The target was a phospholipase D N-terminal domain-containing protein from Actinomycetes, possibly a single domain of a larger protein. Its binding site lay across several β-strands and adjoining loops, where valines and threonines mingled with charged side chains. The binder was a 65-residue miniprotein. All structures and binding outcomes here were computed predictions, with no measured affinities behind them.

Target sequence: MPLSRRTLLLTSAAGATAATTVWPLAASAAPYRGPLRTNPFTLGVASGDPDPDGFVLWTRLAPTPLAEDGLGGMPYRNVVVTWELAADERFRKIVRRGVTVARPDRAHSVHVELDGLSPGREFFYRFHAERHTSPVGRTRTAPRRSAQVSALAMSFVSCSQYETGTSPRTAGWPRTSRN

Starting binder: MSAEEQRREFRRLARIVADAAFDADGEPPPRWVVDTTDDDDGFRIIVEATLRDGRVIRASREVRR

This is the structural model for those sequences.
Amino acid sequence: MPLSRRTLLLTSAAGATAATTVWPLAASAAPYRGPLRTNPFTLGVASGDPDPDGFVLWTRLAPTPLAEDGLGGMPYRNVVVTWELAADERFRKIVRRGVTVARPDRAHSVHVELDGLSPGREFFYRFHAERHTSPVGRTRTAPRRSAQVSALAMSFVSCSQYETGTSPRTAGWPRTSRN
Amino acid sequence: MSAEEQRREFRRLARIVADAAFDADGEPPPRWVVDTTDDDDGFRIIVEATLRDGRVIRASREVRR
Repeated sequence: MPLSRRTLLLTSAAGATAATTVWPLAASAAPYRGPLRTNPFTLGVASGDPDPDGFVLWTRLAPTPLAEDGLGGMPYRNVVVTWELAADERFRKIVRRGVTVARPDRAHSVHVELDGLSPGREFFYRFHAERHTSPVGRTRTAPRRSAQVSALAMSFVSCSQYETGTSPRTAGWPRTSRN
Repeated sequence: MSAEEQRREFRRLARIVADAAFDADGEPPPRWVVDTTDDDDGFRIIVEATLRDGRVIRASREVRR
């Protein structure tokens, strides 16, 4: 009878890998690998770092954020997270969609950097993980800098903060999701 | 196709691509592209992941009017 690969691992790993690599085999408690049973979006959502063409969206999957396991009650596995950005609160006018992966070695945190958006506009966003949906977040791009704020920007720029401006913050190719 | 149905298809395709990528590479793909078209010709969505070695995994759905 062929044994499942999981069964073999459980019986043979007790001595060799118990210390380090594959899941610690609490025997009756092989890590739960089925679907997420509890809503993981207990920490809600957040957005920040707005500029005229974008912002950052954030969430973290943590069914029990204060769990002593350091994983907020998440299983130790990657979880596919999809997200949507819409122009309206009912998500009828979808502006962007994307996929990311919540990794256990990052505490299942998710950051989505967006660019190529219209300035001075309000957007709504949400995340999905399996059958669970996050609260709806609301955010806004900054106003168009050159058209309105030239005089105000001059007074702020005298602080020389632009010298500390990093390389393009999203110089990688995040815009492929834009269009 | 309704917005709800479009969302359901997007999530289904994302899962298919992610599963295939994990089977091929064992690591989450570093790059994703999602392209959606909804116009007079119909609805189309493409979900694409690029693996660390440059291979591309893609799934799509198209519904013509």

In the starting model, the binder's first helix lay against target residues T82, E84, R97 to V99, R126 and H128. Its first strand also met R97 to V99, and a loop reached the target's V101 and R103. Each design was made from the current lead and compared with it.

## Design 1: positions 7, 8 and 34

Substituting R to L at position 7, R to E at position 8 and V to F at position 34 decreased predicted affinity. The binder's R7 had rested against the target's E84 and R126, and V34 against R97 and G98, while R8 had no stable contact. The variant could not be placed reliably, and no single substitution could be blamed.

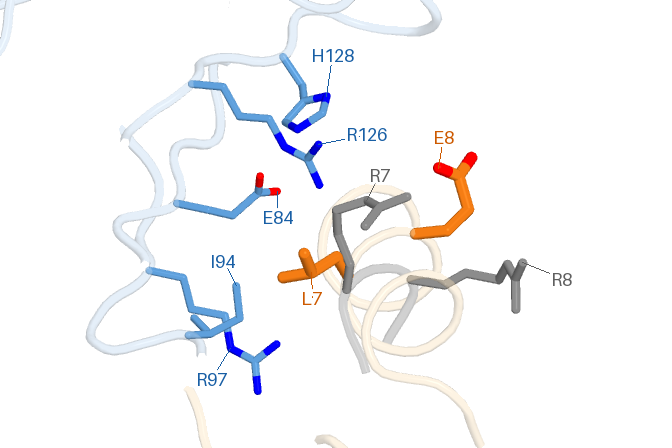
R to L at position 7 and R to E at position 8 near target E84, R126 and H128, with old side chains gray, new ones orange and target residues blue. Here and below, any dashes link polar atoms that lie close in one sampled model; a bond that most other predictions lack is treated as absent in the text.

## Design 2: position 10

With F to W at helix position 10, the design was expected to be a weaker binder. F10 had lain across the target's T82, R97, G98 and V99, but the tryptophan variant had no dependable binding geometry. The larger indole may have been too bulky for this spot.

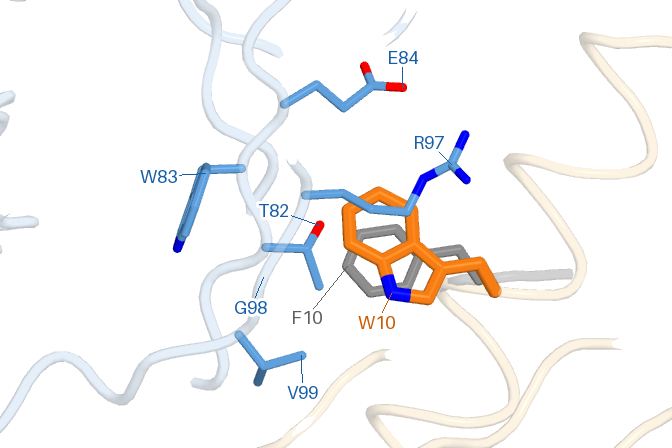
F to W at position 10, beside target T82 and R97 to V99.

## Design 3: position 34

V to L at position 34 gave a poorer predicted binder. Valine had fitted against the target's R97 and G98, whereas leucine left the complex uncertain. A short, β-branched side chain favors strand structure and may also have suited the close approach to glycine.

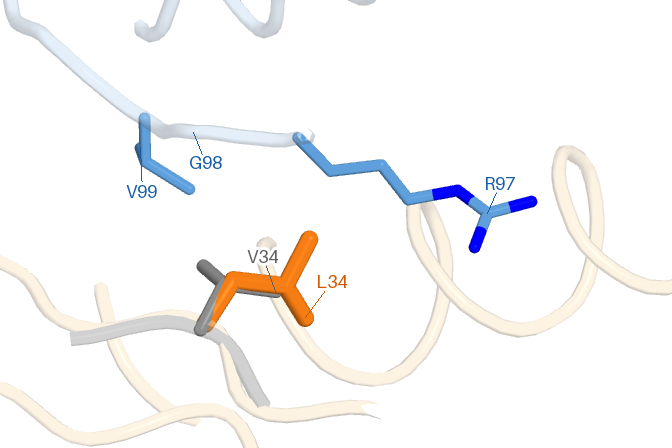
V to L at position 34, laid onto the earlier pose, with target R97 to V99.

## Design 4: position 10

Predicted affinity increased with F to L at position 10, and this design became the current lead. Leucine kept the contacts with the target's T82 and R97 but gave up G98 and V99. The binder repositioned, its W32 gaining target V101 and its R11 losing H128. A smaller hydrophobic group perhaps let the surrounding surfaces settle together.

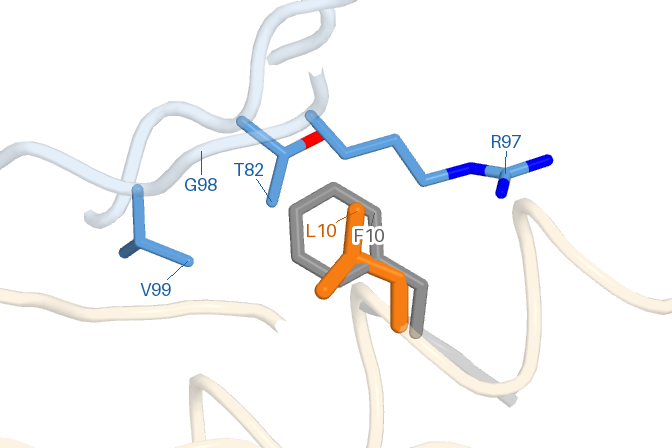
F to L at position 10 near target T82 and R97 to V99, with the old binder laid onto the new pose.

## Design 5: position 28

P to N at loop position 28 scored far below the current lead. Proline had nestled against the target's N78 and V101, and without it no convincing complex emerged. Its ring probably supplied both a nonpolar surface and a restraint on the loop, which flexible, polar asparagine could not replace.

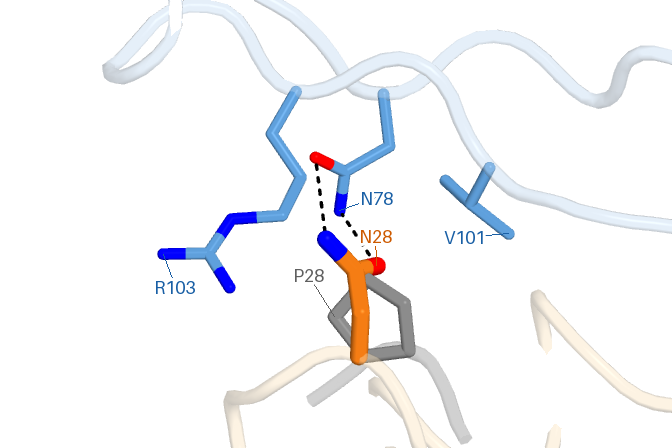
P to N at position 28, with target N78, V101 and R103.

## Design 6: position 56

V to T at position 56 left predicted affinity essentially unchanged, and the substitution was not kept. Neither residue in this third-strand position engaged the target consistently, although the binder moved.

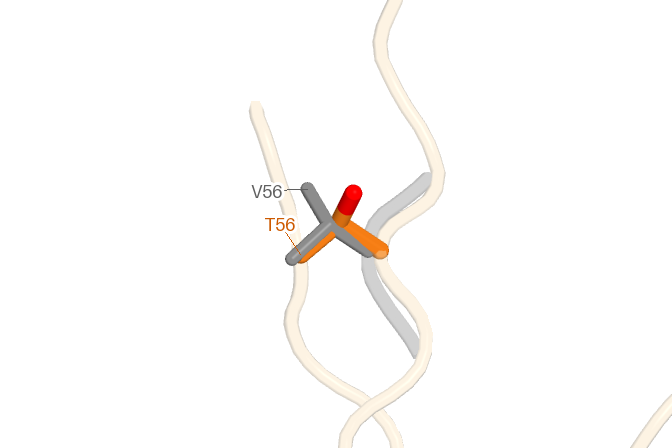
V to T at position 56, with the old binder laid onto the new pose and no target residue close enough to draw.

## Design 7: position 34

V to F at position 34, this time alone, was expected to make a much weaker binder. Valine's fit against the target's R97 and G98 gave way to an unresolved binding mode. Together with the leucine result, this suggested little room for anything larger.

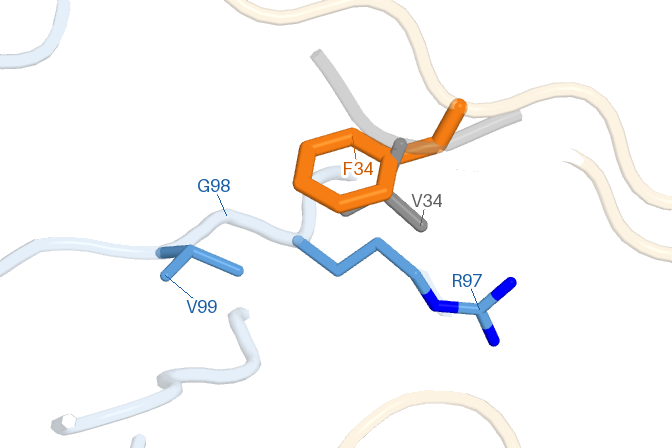
V to F at position 34, facing target R97 to V99.

## Design 8: position 11

R to Y at helix position 11 greatly increased predicted affinity and was carried forward. Arginine had touched the target's E130 and hydrogen-bonded to its backbone. Tyrosine preserved both interactions, added a hydrogen bond to the V80 backbone, and lay against V80, T82, H128 and A129. A rigid ring with a polar tip seemed well suited to bridging this strand and loop. Elsewhere, binder P28 lost target N78, and binder R52 no longer sat near the like-charged target R103.

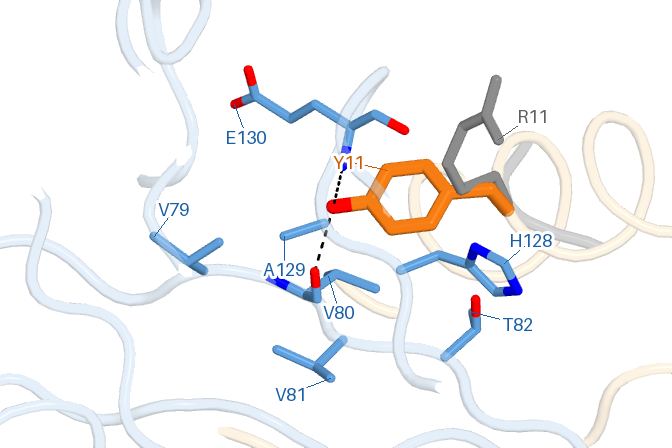
R to Y at position 11, among target V80, T82 and H128 to E130.

## Design 9: positions 7, 22 and 36

R to T at position 7, F to I at position 22 and T to W at position 36 together produced a better predicted binder, the new current lead. T7 hydrogen-bonded to the target's E84 and still touched H128, without arginine's positive charge near R126. I22 just grazed N78, where phenylalanine had made no lasting contact. W36 traded threonine's hydrogen bond to R97 for broad contact along I94 to R97. The binder shifted, and its P28 regained target N78. The added tryptophan surface was a plausible contributor, but its effect was not isolated.

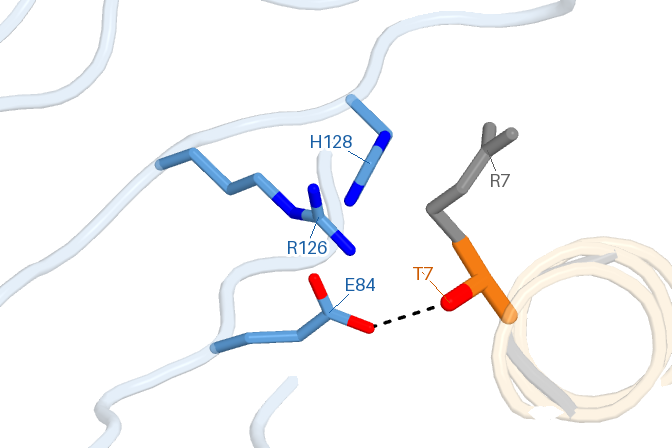
R to T at position 7 near target E84, R126 and H128, with the old binder laid onto the new pose.

## Design 10: position 46

I to E at position 46 scored about level with the current lead and was set aside. The binder's placement changed, but this second-strand position had no persistent target contact with either side chain.

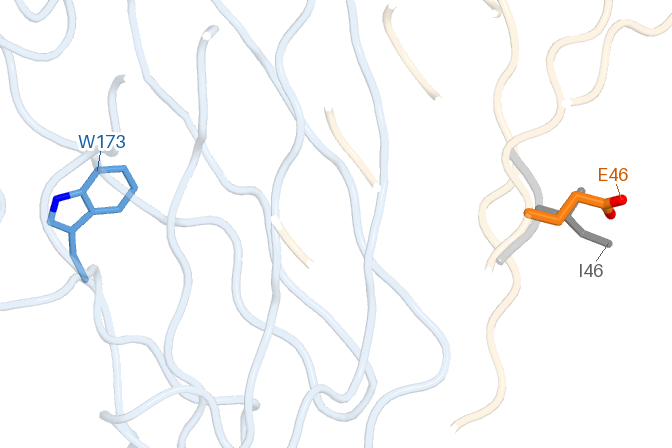
I to E at position 46, with target W173.

## Design 11: position 6

Predicted affinity decreased sharply with Q to Y at helix position 6. Glutamine had hydrogen-bonded to the target's R97, while tyrosine merely leaned against it in an altered arrangement. The amide apparently offered arginine a polar partner for which ring contact was a poor substitute.

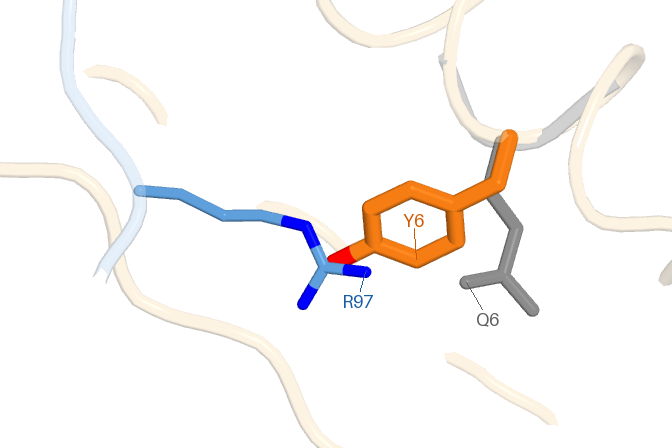
Q to Y at position 6 beside target R97, with the old binder laid onto the new pose.

## Design 12: position 11

Y to L at position 11 yielded a poorer predicted binder. As the binder shifted, leucine still touched the target's T82 and E130, but it lost V80, A129 and the hydrogen bonds to the V80 and E130 backbones. Hydrophobicity alone seemed insufficient here.

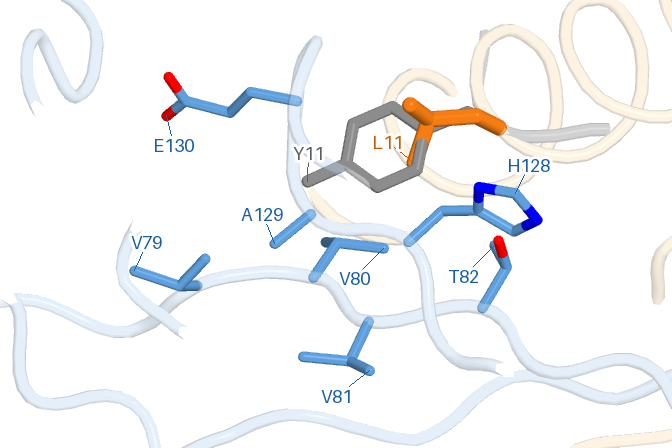
Y to L at position 11, with target V80, T82, A129 and E130.

## Design 13: positions 6, 11 and 48

The combination of Q to R at position 6, Y to S at position 11 and E to R at position 48 scored far below the current lead. No trustworthy complex was obtained. Arginine at position 6 may have repelled the target's R97, and serine was probably too short to span V80 and E130 as tyrosine had. Binder E48 had made no regular contact. These effects could not be separated.

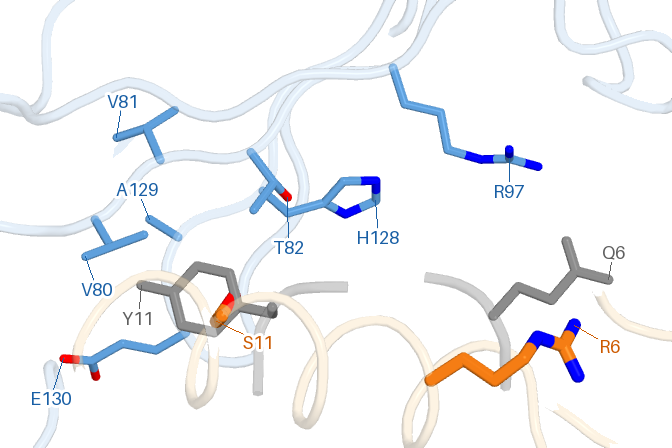
Q to R at position 6 and Y to S at position 11, near target R97, V80 and E130.

## Design 14: position 30

P to A at loop position 30 made little difference to predicted affinity and was not retained. The binder moved, but unlike P28, this proline had no steady hold on the target, and neither did alanine.

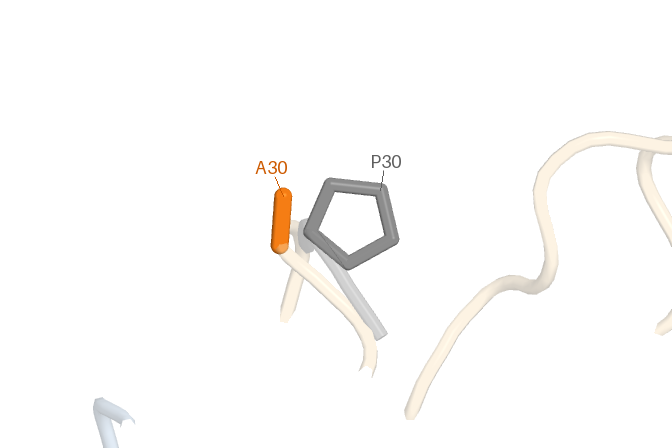
P to A at position 30, with the old binder laid onto the new pose and no target residue within drawing range.

## Design 15: positions 11, 34 and 46

With Y to M at position 11, V to F at position 34 and I to V at position 46, the design was expected to be a far weaker binder. Its placement was uncertain. Methionine lacked the hydroxyl of Y11, which had linked the target's V80 and E130, while binder I46 had lain outside the stable interface. Phenylalanine at position 34 had already been damaging alone in an earlier lead and may have sufficed to explain the decline.

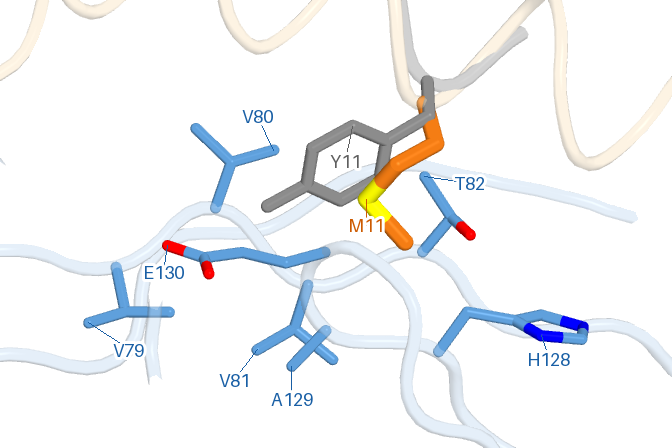
Y to M at position 11, with target V80, T82, A129 and E130.

## Design 16: positions 10, 15 and 35

Predicted affinity decreased after L to Y at position 10, R to Q at position 15 and D to E at position 35. In a shifted complex, Y10 kept the target's T82 and R97, added G98 and V99, and hydrogen-bonded to the G98 backbone. Q15 touched V80 as arginine had, and position 35 stayed unengaged. The added contacts did not explain the loss. It echoed the earlier preference for leucine over aromatic residues at position 10, though the accompanying substitutions left that uncertain.

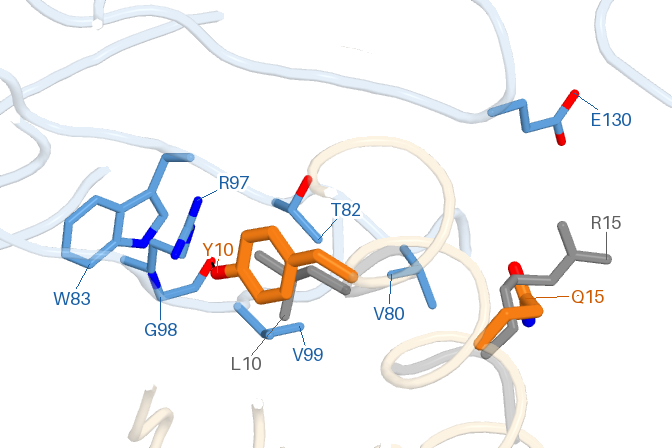
L to Y at position 10 and R to Q at position 15, with target V80, T82 and R97 to V99.

## Design 17: position 31

R to K at strand position 31 was expected to bind about as well as the current lead, which stayed in place. The substitution conserved the positive charge, and despite some binder movement, neither residue held a target contact.

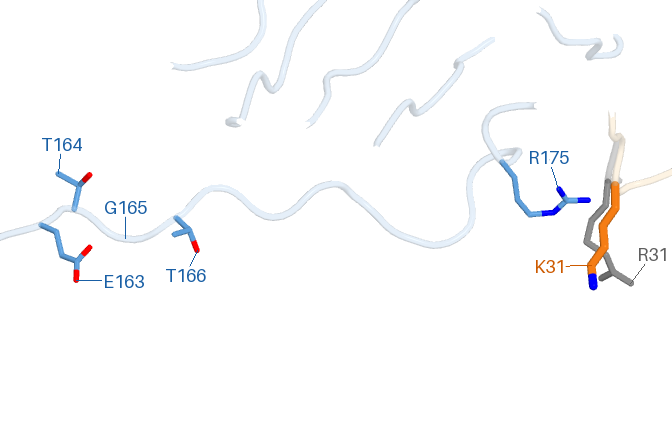
R to K at position 31, with target E163 to T166 and R175.

## Design 18: position 7

T to R at position 7 left predicted affinity about the same and was not adopted. The binder readjusted, and arginine hydrogen-bonded to the target's H128 where threonine had bonded to E84, with both residues resting against H128. This reversal suggested that the gain in design 9 owed more to positions 22 or 36.

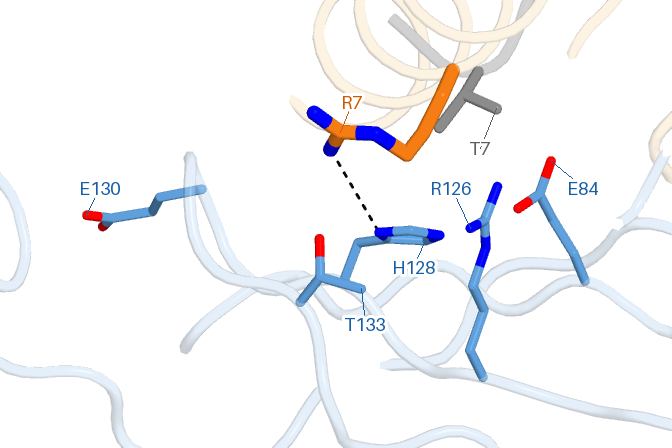
T to R at position 7, near target E84, R126 and H128.

## The resulting interface

Design 9 was the best overall, with a confidently modelled interface and far higher predicted affinity than the start. It carried the substitutions T7, L10, Y11, I22 and W36.

Final binder: MSAEEQTRELYRLARIVADAAIDADGEPPPRWVVDWTDDDDGFRIIVEATLRDGRVIRASREVRR

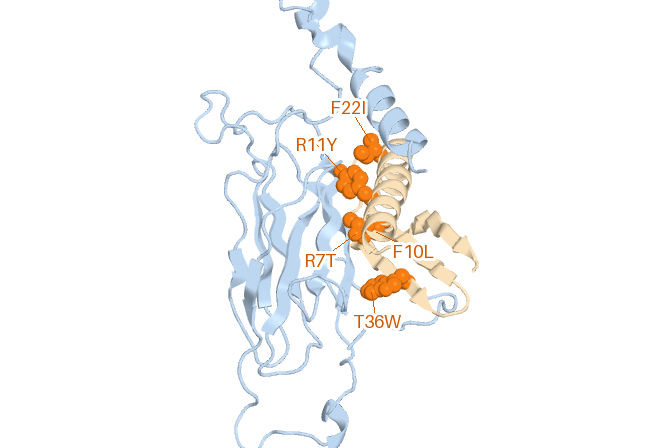
The final complex, with the target pale blue, the binder pale orange and side chains differing from the start as orange spheres.

The predictions favored a binder helix with tyrosine at position 11 to bridge the target's V80 and E130 backbones, leucine at position 10 against T82 and R97, and glutamine at position 6 to hydrogen-bond with R97. Position 7 accepted either threonine or arginine. Beyond the helix, they favored proline at position 28 against target N78, V101 and R103, and compact valine at position 34 against R97 and G98. Tryptophan at position 36 covered target I94 to R97, although its benefit was seen only in combination. Binder A14, R15 and W32 completed the interface over the target's valines.

The predictions argued against aromatic bulk at binder positions 6 and 10, larger residues at position 34, and giving up Y11 or P28. Single substitutions away from the interface brought no predicted gain.